Computed Substitution Trials on a Minibinder for a DUF3240 Domain-Containing Protein

The target was a DUF3240 domain-containing protein from Marinicella.

Target sequence: MNDPQLLTIIIPLSMKNTLVDVLMAYQDISGFTMTKVAGFSRRHSQYNIKEQVAGYQNFFRIEVALSRVQVKPLLQHLCQFKDRFPLRYWLLPLTDTGVIDPDSDCQAMDQDLPQSEDHHITKDSN

Starting minibinder sequence: SNDPDVVHFFLGGGGEMKRQLRAMQEAKTVAEAEAVINSDDYKELFASLQPEQQEALQRFVAKRLEELKAAQ

This is the structural model for those sequences.
Amino acid sequence: MNDPQLLTIIIPLSMKNTLVDVLMAYQDISGFTMTKVAGFSRRHSQYNIKEQVAGYQNFFRIEVALSRVQVKPLLQHLCQFKDRFPLRYWLLPLTDTGVIDPDSDCQAMDQDLPQSEDHHITKDSN
Amino acid sequence: SNDPDVVHFFLGGGGEMKRQLRAMQEAKTVAEAEAVINSDDYKELFASLQPEQQEALQRFVAKRLEELKAAQ
Repeated sequence: MNDPQLLTIIIPLSMKNTLVDVLMAYQDISGFTMTKVAGFSRRHSQYNIKEQVAGYQNFFRIEVALSRVQVKPLLQHLCQFKDRFPLRYWLLPLTDTGVIDPDSDCQAMDQDLPQSEDHHITKDSN
Repeated sequence: SNDPDVVHFFLGGGGEMKRQLRAMQEAKTVAEAEAVINSDDYKELFASLQPEQQEALQRFVAKRLEELKAAQ
């Protein structure tokens, strides 16, 4: 995976099934995780009376590991929803990403370890 | 309290869920899609999933079957 990124998207609870279904149908990603989170929003019009008293709102955090070139197409695909609630997202560059598999646990490491900490010299020379 | 804090959808390349979703998308008839759903591989996958994943897979499959029926 070239130039790996972690895309994080924060969605309201009401968008759970919609976003999950869209991402499940999106074939160009290896997968995603969804986590319940609590957050504060500076846009007071999004809070109901109970949330305004508590000072927080519940959301889902969606995380997708993908290449830099895949980010814009996915964000554009997500813009197709007509809901008017804006979605917060951010990108974090990843040093590396891979799969640890007990049956073939080193194959991803052999393909792509370009960082200064990789063990490329030891594994490839022998 | 019984709900998991984290739900995973697809893991790594070649994941079994991703394979089954692709098979459903590539099915050209209702009969082909039903063969995927009735396969042992699909049933084993489904039984291994968390409840949230099971619900999402059921919605995906139902939508795909509706699309194929409308195309007939």

No binding was measured for this report; every structure and every effect described is a computed prediction.

1. Trial 1 combined three substitutions, V6T/F10D/L11I, in the starting design, which served as the first parent sequence. Binder Val6, on the first strand, packed against target Thr35. Phe10, on the same strand, packed against target Met24 and Gly31, and Leu11, in the loop that follows, only grazed target Ser30. Predicted affinity for the V6T/F10D/L11I variant stayed about the same, and the parent sequence was kept. In the new model, Thr6 hydrogen-bonded to target Thr35 and Asp10 kept only slight contact with Ser30 and Gly31. Ile11 packed against Met24, Ile29, Gly31 and Phe32, and its backbone bonded to that of Ser30. The nonpolar contact gained at position 11 may have offset the loss of the Phe10 side chain.

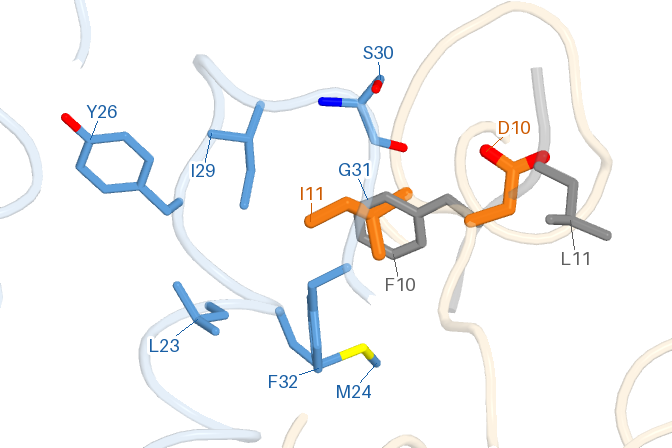
Close-up of F10D and L11I, with the old binder laid onto the new pose: old side chains are gray, new ones orange, and target residues, including Met24, Ile29, Ser30, Gly31 and Phe32, blue. These views use one predicted model apiece and draw its polar contacts as dashes; some don't hold up in repeat predictions, and the text doesn't count them.

2. Trial 2 returned to the starting design with V6T/E16P. Val6 again faced target Thr35, while Glu16, near the start of the binder's first helix, had no steady contact with the target. V6T/E16P was predicted to favor binding to the target, a plain improvement, and the pair was carried forward as the new parent sequence. Thr6 formed a hydrogen bond to target Thr35, which a valine side chain cannot do. Pro16 still touched nothing steadily. Binder His8 now hydrogen-bonded through its side chain to the backbone of target Phe32 and to Thr33. The new polar contacts fit the gain, but the two substitutions were not separated, so neither can be credited alone.

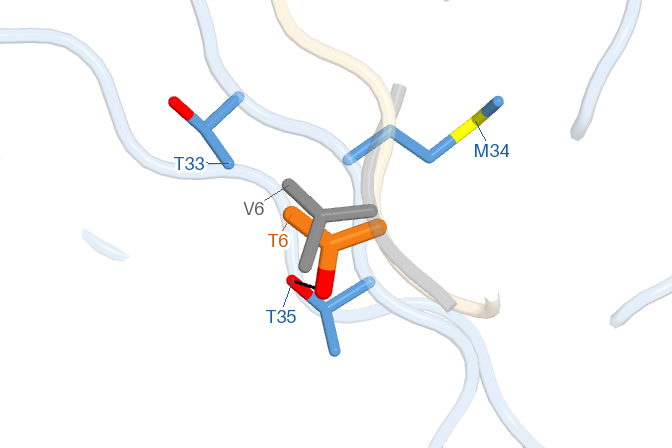
Close-up of V6T with target residues Thr33, Met34 and Thr35.

3. Trial 3 placed F10D/L11I in the new parent sequence. Here Phe10 made only slight contact with target Ser30, whereas Leu11 already packed against Met24, Ile29, Gly31 and Phe32 and held a backbone hydrogen bond with Ser30. The computed call for F10D/L11I was that binding was flat, and the parent sequence stayed as it was. Asp10 touched Ser30 as lightly as Phe10 had, and Ile11 reproduced the leucine's contacts. Leucine and isoleucine are similar in size and both nonpolar, which probably explains why little changed.

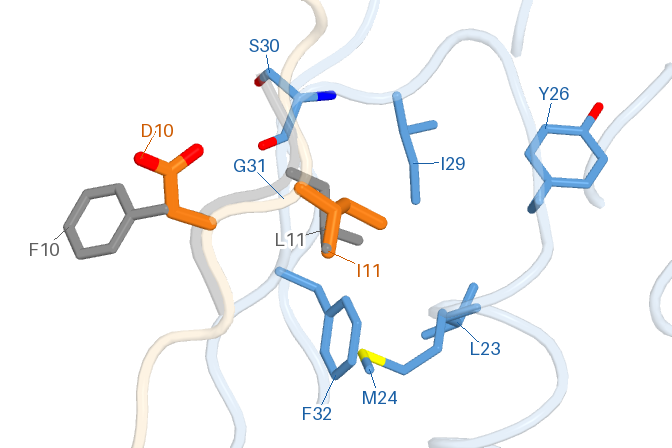
Close-up of F10D and L11I with target residues Leu23, Met24, Tyr26, Ile29, Ser30, Gly31 and Phe32.

4. Trial 4 tested L11I/E26D. Leu11 had the contacts just described, and Glu26, on the first helix, had no steady contact with the target. Predicted affinity for the L11I/E26D variant went down, and the parent sequence was retained. Ile11 again matched the leucine's contacts, and Asp26 remained without any. The visible change lay at binder His8, which lost its hydrogen bonds to the Phe32 backbone and to Thr33 and packed against Thr33 instead. That loss may have contributed, but nothing in the contacts ties it to either substitution.

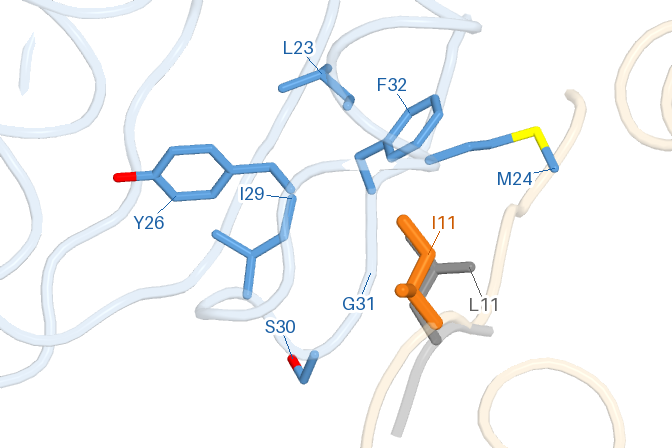
Close-up of L11I with target residues Leu23, Met24, Tyr26, Ile29, Ser30, Gly31 and Phe32.

5. Trial 5 tested L11I/Q50Y/Q72E. Leu11 was the only one of the three parent residues at the interface; Gln50, in a loop, and Gln72, at the chain's end, had no steady target contact. The L11I/Q50Y/Q72E combination was predicted to disfavor binding to the target strongly, and it was not carried forward. Ile11 was left with only a light touch on target Ser30, while Tyr50 and Glu72 made no steady contact. The lost nonpolar packing fits the drop. However, the same isoleucine had kept its packing in earlier trials, so L11I alone does not explain the result.

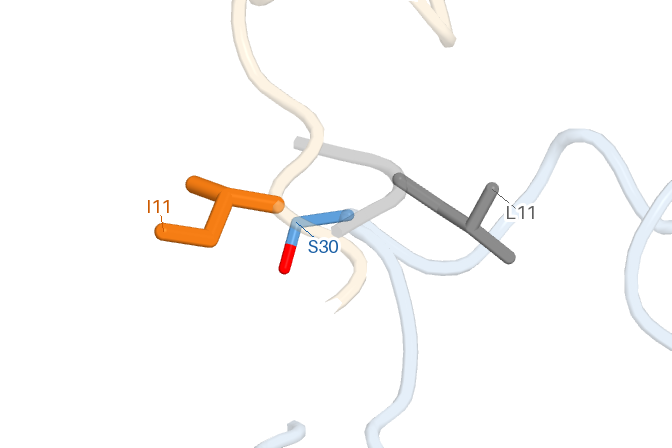
Close-up of L11I, with the old binder laid onto the new pose, and target residue Ser30.

6. Trial 6 tested Q25I/A56Y/R59H. Gln25, on the first helix, lightly touched target Ala25. On the fourth helix, Ala56 packed against target Met24, and Arg59 hydrogen-bonded to Asn17, packed against Asn17 and Asp21, and formed a salt bridge with Asp21. The computed call for Q25I/A56Y/R59H was that binding was sharply down, so the parent sequence stayed. The model no longer placed the complex reliably, and the new contacts could not be read. One likely factor is the loss of arginine's firm positive charge opposite the acidic Asp21, since histidine is often neutral.

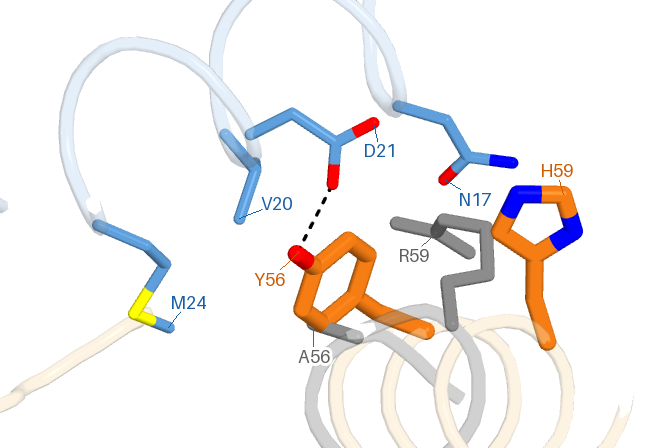
Close-up of A56Y and R59H with target residues Asn17, Val20, Asp21 and Met24.

7. Trial 7 tested F9K/K18F/L21I. Phe9, on the first strand, packed against target Val20, Met24 and Phe32 and shared a backbone hydrogen bond with Phe32. On the first helix, Lys18 brushed Tyr26 and Gln27, and Leu21 packed against Met24. Predicted affinity for the F9K/K18F/L21I variant went down by a large margin, and the parent sequence was kept. The binder shifted on the target. Lys9 packed only against Thr33, while Phe18 and Ile21 both packed against Met24. Backbone hydrogen bonds from binder Asp5 to Lys36 and from Val7 to Met34 were lost. A charged lysine probably suits the nonpolar surface around Val20, Met24 and Phe32 poorly.

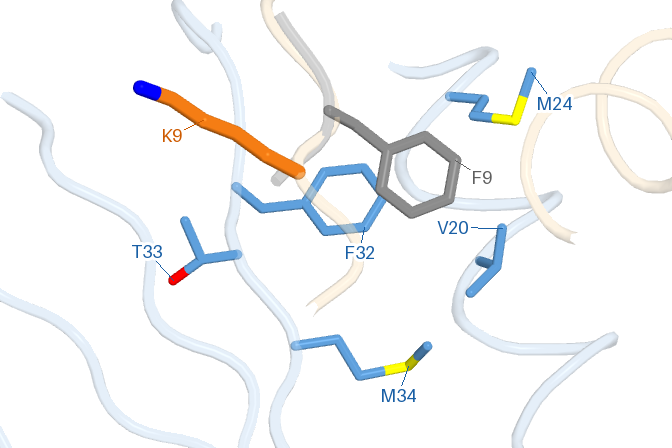
Close-up of F9K with target residues Val20, Met24, Phe32, Thr33 and Met34.

8. Trial 8 tested L11F/L21K/A56E. All three parent residues packed against target Met24, and Leu11 also contacted Ile29, Gly31, Phe32 and Ser30. L11F/L21K/A56E within the binding region of the binder was predicted to disfavor binding to the target strongly, and the parent sequence stood. No trustworthy arrangement of the complex was produced, so the new contacts are unknown. Two charged side chains had replaced nonpolar ones facing Met24, which is a plausible cause, although L11F may also have contributed.

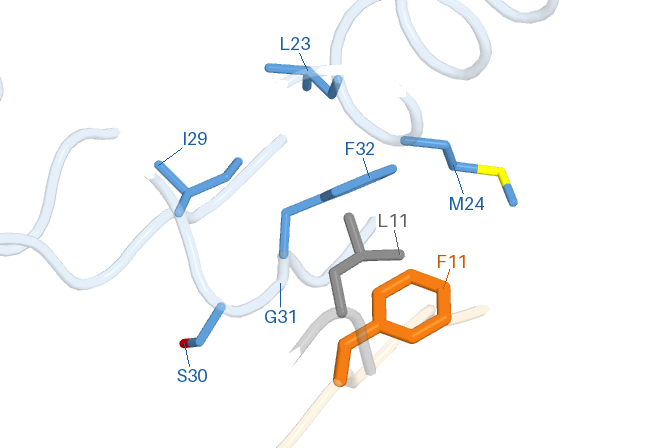
Close-up of L11F with target residues Leu23, Met24, Ile29, Ser30, Gly31 and Phe32.

9. Trial 9 tested G14A/K18R/F60N. Gly14, in the loop before the first helix, had no steady contact. Lys18 brushed target Tyr26 and Gln27, and Phe60, on the fourth helix, packed against Ala25. The computed call for G14A/K18R/F60N was that binding was sharply down, and the parent sequence remained. Arg18 gained a side-chain hydrogen bond to the backbone of Tyr26, but Asn60 lost steady contact and Leu11 no longer packed against Ile29. Replacing an aromatic side chain with a small polar one probably cost more than the new hydrogen bond returned.

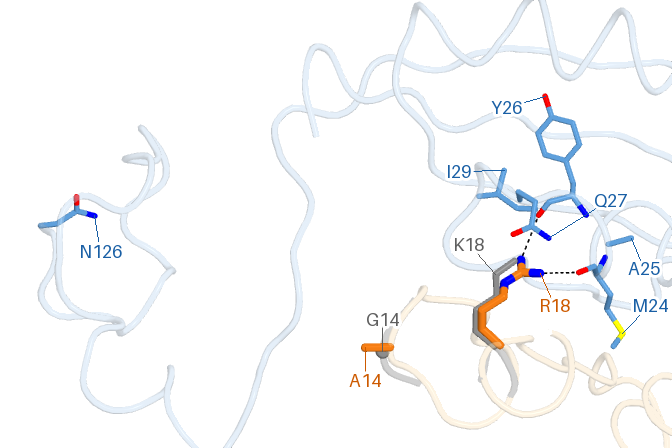
Close-up of G14A and K18R with target residues Met24, Ala25, Tyr26, Gln27, Ile29 and Asn126.

10. Trial 10 tested D5N/F9Y/L21E. Asp5, in the loop before the first strand, held a backbone hydrogen bond with target Lys36; Phe9 and Leu21 had the contacts given above. Predicted affinity for the D5N/F9Y/L21E variant went down by a large margin, and the parent sequence was kept. Asn5 lost its steady contact. Tyr9 kept its backbone bond and its packing against Val20 and Phe32, but exchanged Met24 for Met34. Glu21 still packed against Met24, and His8 lost its contacts with Phe32 and Thr33. Placing a negative charge beside nonpolar Met24 was probably unfavorable, though the three effects cannot be separated.

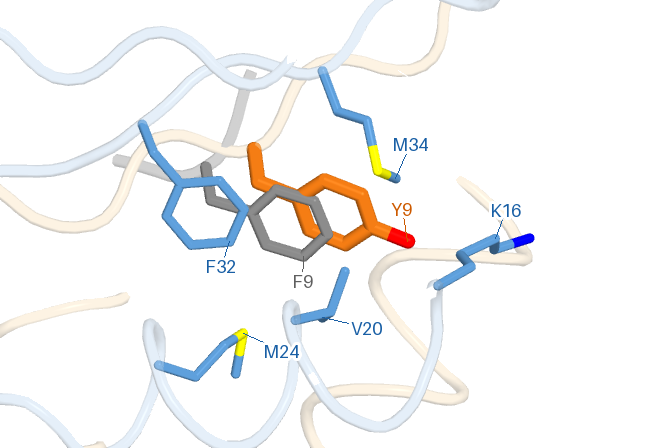
Close-up of F9Y with target residues Lys16, Val20, Met24, Phe32 and Met34.

11. Trial 11 tested L11I/G12S. Leu11 packed as before, and its loop neighbor Gly12 shared a backbone hydrogen bond with target Ser30. L11I/G12S within the binding region of the binder was predicted to disfavor binding to the target, and the parent sequence was retained. The binder shifted. Ile11 kept Met24 and Phe32 but lost Ile29, Gly31 and its bond to Ser30, while Ser12 only grazed Ser30. The backbone bonds from Asp5 to Lys36 and from Val7 to Met34 also disappeared. These losses fit the decline, but do not show which substitution caused the shift.

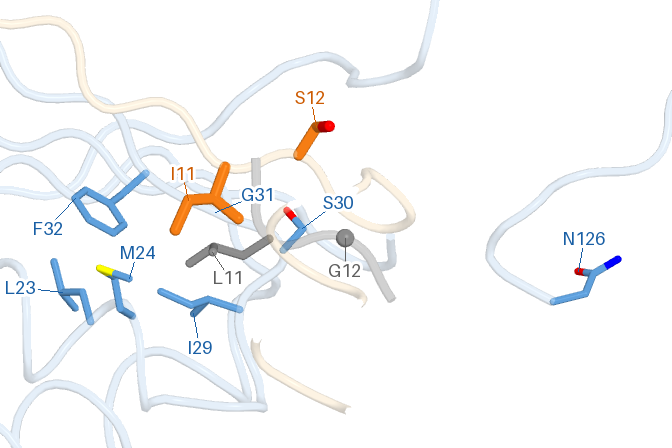
Close-up of L11I and G12S with target residues Leu23, Met24, Ile29, Ser30, Gly31, Phe32 and Asn126.

12. Trial 12 tested H8F/F9M/L57D. His8 hydrogen-bonded to the Phe32 backbone and to Thr33 and packed against Phe32. Phe9 packed against Val20, Met24 and Phe32, and Leu57, on the fourth helix, lightly touched Met24. The computed call for H8F/F9M/L57D was that binding was sharply down, and the substitutions were dropped. The binder shifted, leaving Phe8 and Met9 with only light contacts, while Asp57 touched Met24 as weakly as before. Phenylalanine's side chain cannot form the hydrogen bonds that histidine made, which probably accounts for part of the loss.

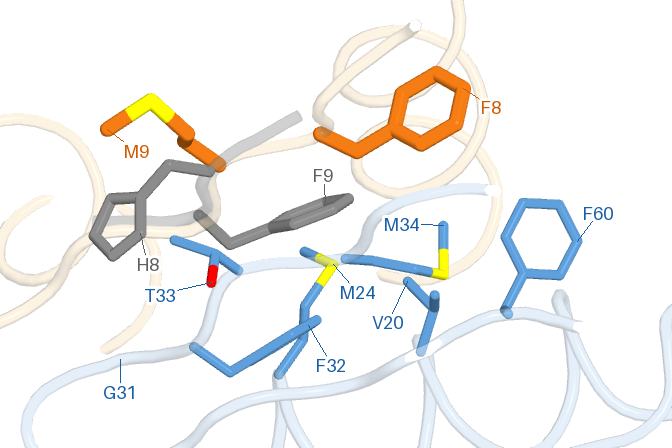
Close-up of H8F and F9M with target residues Val20, Met24, Gly31, Phe32, Thr33, Met34 and Phe60.

13. Trial 13 tested G12S/G15S/E44R. Gly12 shared its backbone hydrogen bond with target Ser30; Gly15, in the same loop, and Glu44, on the third helix, had no steady contact. Predicted affinity for the G12S/G15S/E44R variant went up plainly, and all three substitutions entered the new parent sequence. Ser12 kept the backbone bond and also packed against Ser30, whereas Ser15 and Arg44 remained without steady contact. A small polar side chain beside the target's serine is a reasonable match, but the gain belongs to the set.

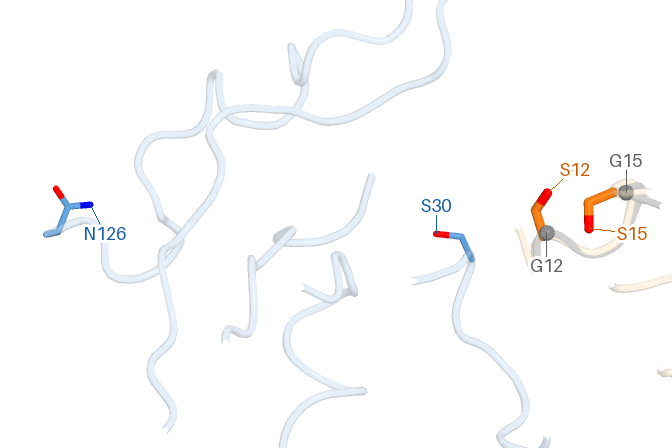
Close-up of G12S and G15S with target residues Ser30 and Asn126.

14. Trial 14 tested D5Q/V7I/L21R in this updated parent sequence. Asp5 and Val7 held backbone hydrogen bonds with target Lys36 and Met34, Val7 also packed against Met34, and Leu21 packed against Met24. D5Q/V7I/L21R within the binding region of the binder was predicted to disfavor binding to the target strongly, and the parent sequence stayed. Both backbone bonds survived, but Ile7 lost its packing against Met34. Arg21 hydrogen-bonded to the backbones of Met24 and Tyr26. Those bonds evidently did not compensate, perhaps because a charged side chain had replaced a nonpolar one.

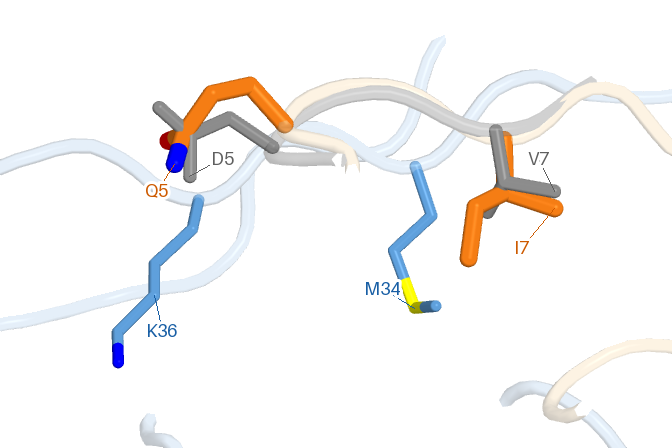
Close-up of D5Q and V7I with target residues Met34 and Lys36.

15. Trial 15 tested K18S/L21V/F60L. Lys18 brushed target Tyr26, Leu21 packed against Met24, and Phe60 packed against Met24 and Ala25. The computed call for K18S/L21V/F60L was that binding was down, and the parent sequence was kept. Ser18 brushed Gln27, Val21 packed against Gln27 instead of Met24, and Leu60 kept Met24 but lost Ala25. Smaller nonpolar side chains probably covered less of this surface.

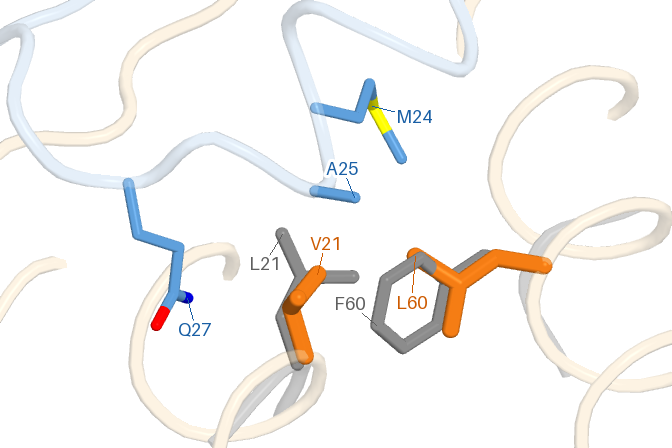
Close-up of L21V and F60L with target residues Met24, Ala25 and Gln27.

16. Trial 16 tested F9H/L11Q/Q25I. Phe9 and Leu11 supplied nonpolar packing around target Met24 and Phe32, while Gln25 lightly touched Ala25. Predicted affinity for the F9H/L11Q/Q25I variant went down by a large margin, and the parent sequence stood. The binder shifted: His9 packed only against Thr33, Gln11 grazed Ser30, and Ile25 packed against Gln27. Thr6 lost its hydrogen bond to Thr35. Polar side chains at positions 9 and 11 probably suited the nonpolar surface poorly.

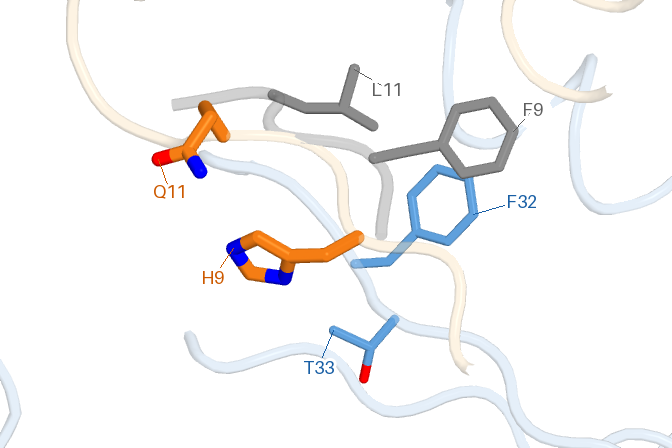
Close-up of F9H and L11Q, with the old binder laid onto the new pose, and target residues Phe32 and Thr33.

The best predicted design was the one from trial 13, carrying V6T/E16P and G12S/G15S/E44R.

Final minibinder sequence: SNDPDTVHFFLSGGSPMKRQLRAMQEAKTVAEAEAVINSDDYKRLFASLQPEQQEALQRFVAKRLEELKAAQ

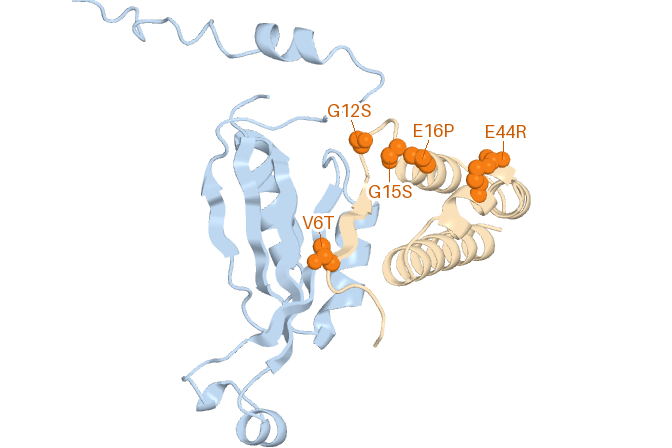
The whole final complex, with the target pale blue, the binder pale orange, and side chains that differ from the start shown as orange spheres.

Taken together, the predictions favor a binder that covers target Met24 and Phe32 with nonpolar side chains and lines up its first strand with the target's strand from Phe32 to Lys36. Position 9 appeared to need phenylalanine: lysine, tyrosine, methionine and histidine all came with large predicted losses, always alongside other substitutions. Leucine was the best choice seen at position 21, where charged replacements are best avoided and isoleucine and valine also accompanied declines. At position 11, leucine was the safer choice; isoleucine was neutral beside F10D but appeared in worse combinations elsewhere. Position 10 tolerated aspartate in that same pairing.

On the fourth helix, the predictions favor a small alanine at 56, an arginine at 59 facing Asp21, and a phenylalanine at 60, although each was tested only in combination. Histidine at 8 and threonine at 6 offered polar partners for Thr33 and Thr35, and serine at 12 suited Ser30 when Leu11 was kept. The contributions of E16P, G15S and E44R remain unexplained by contacts.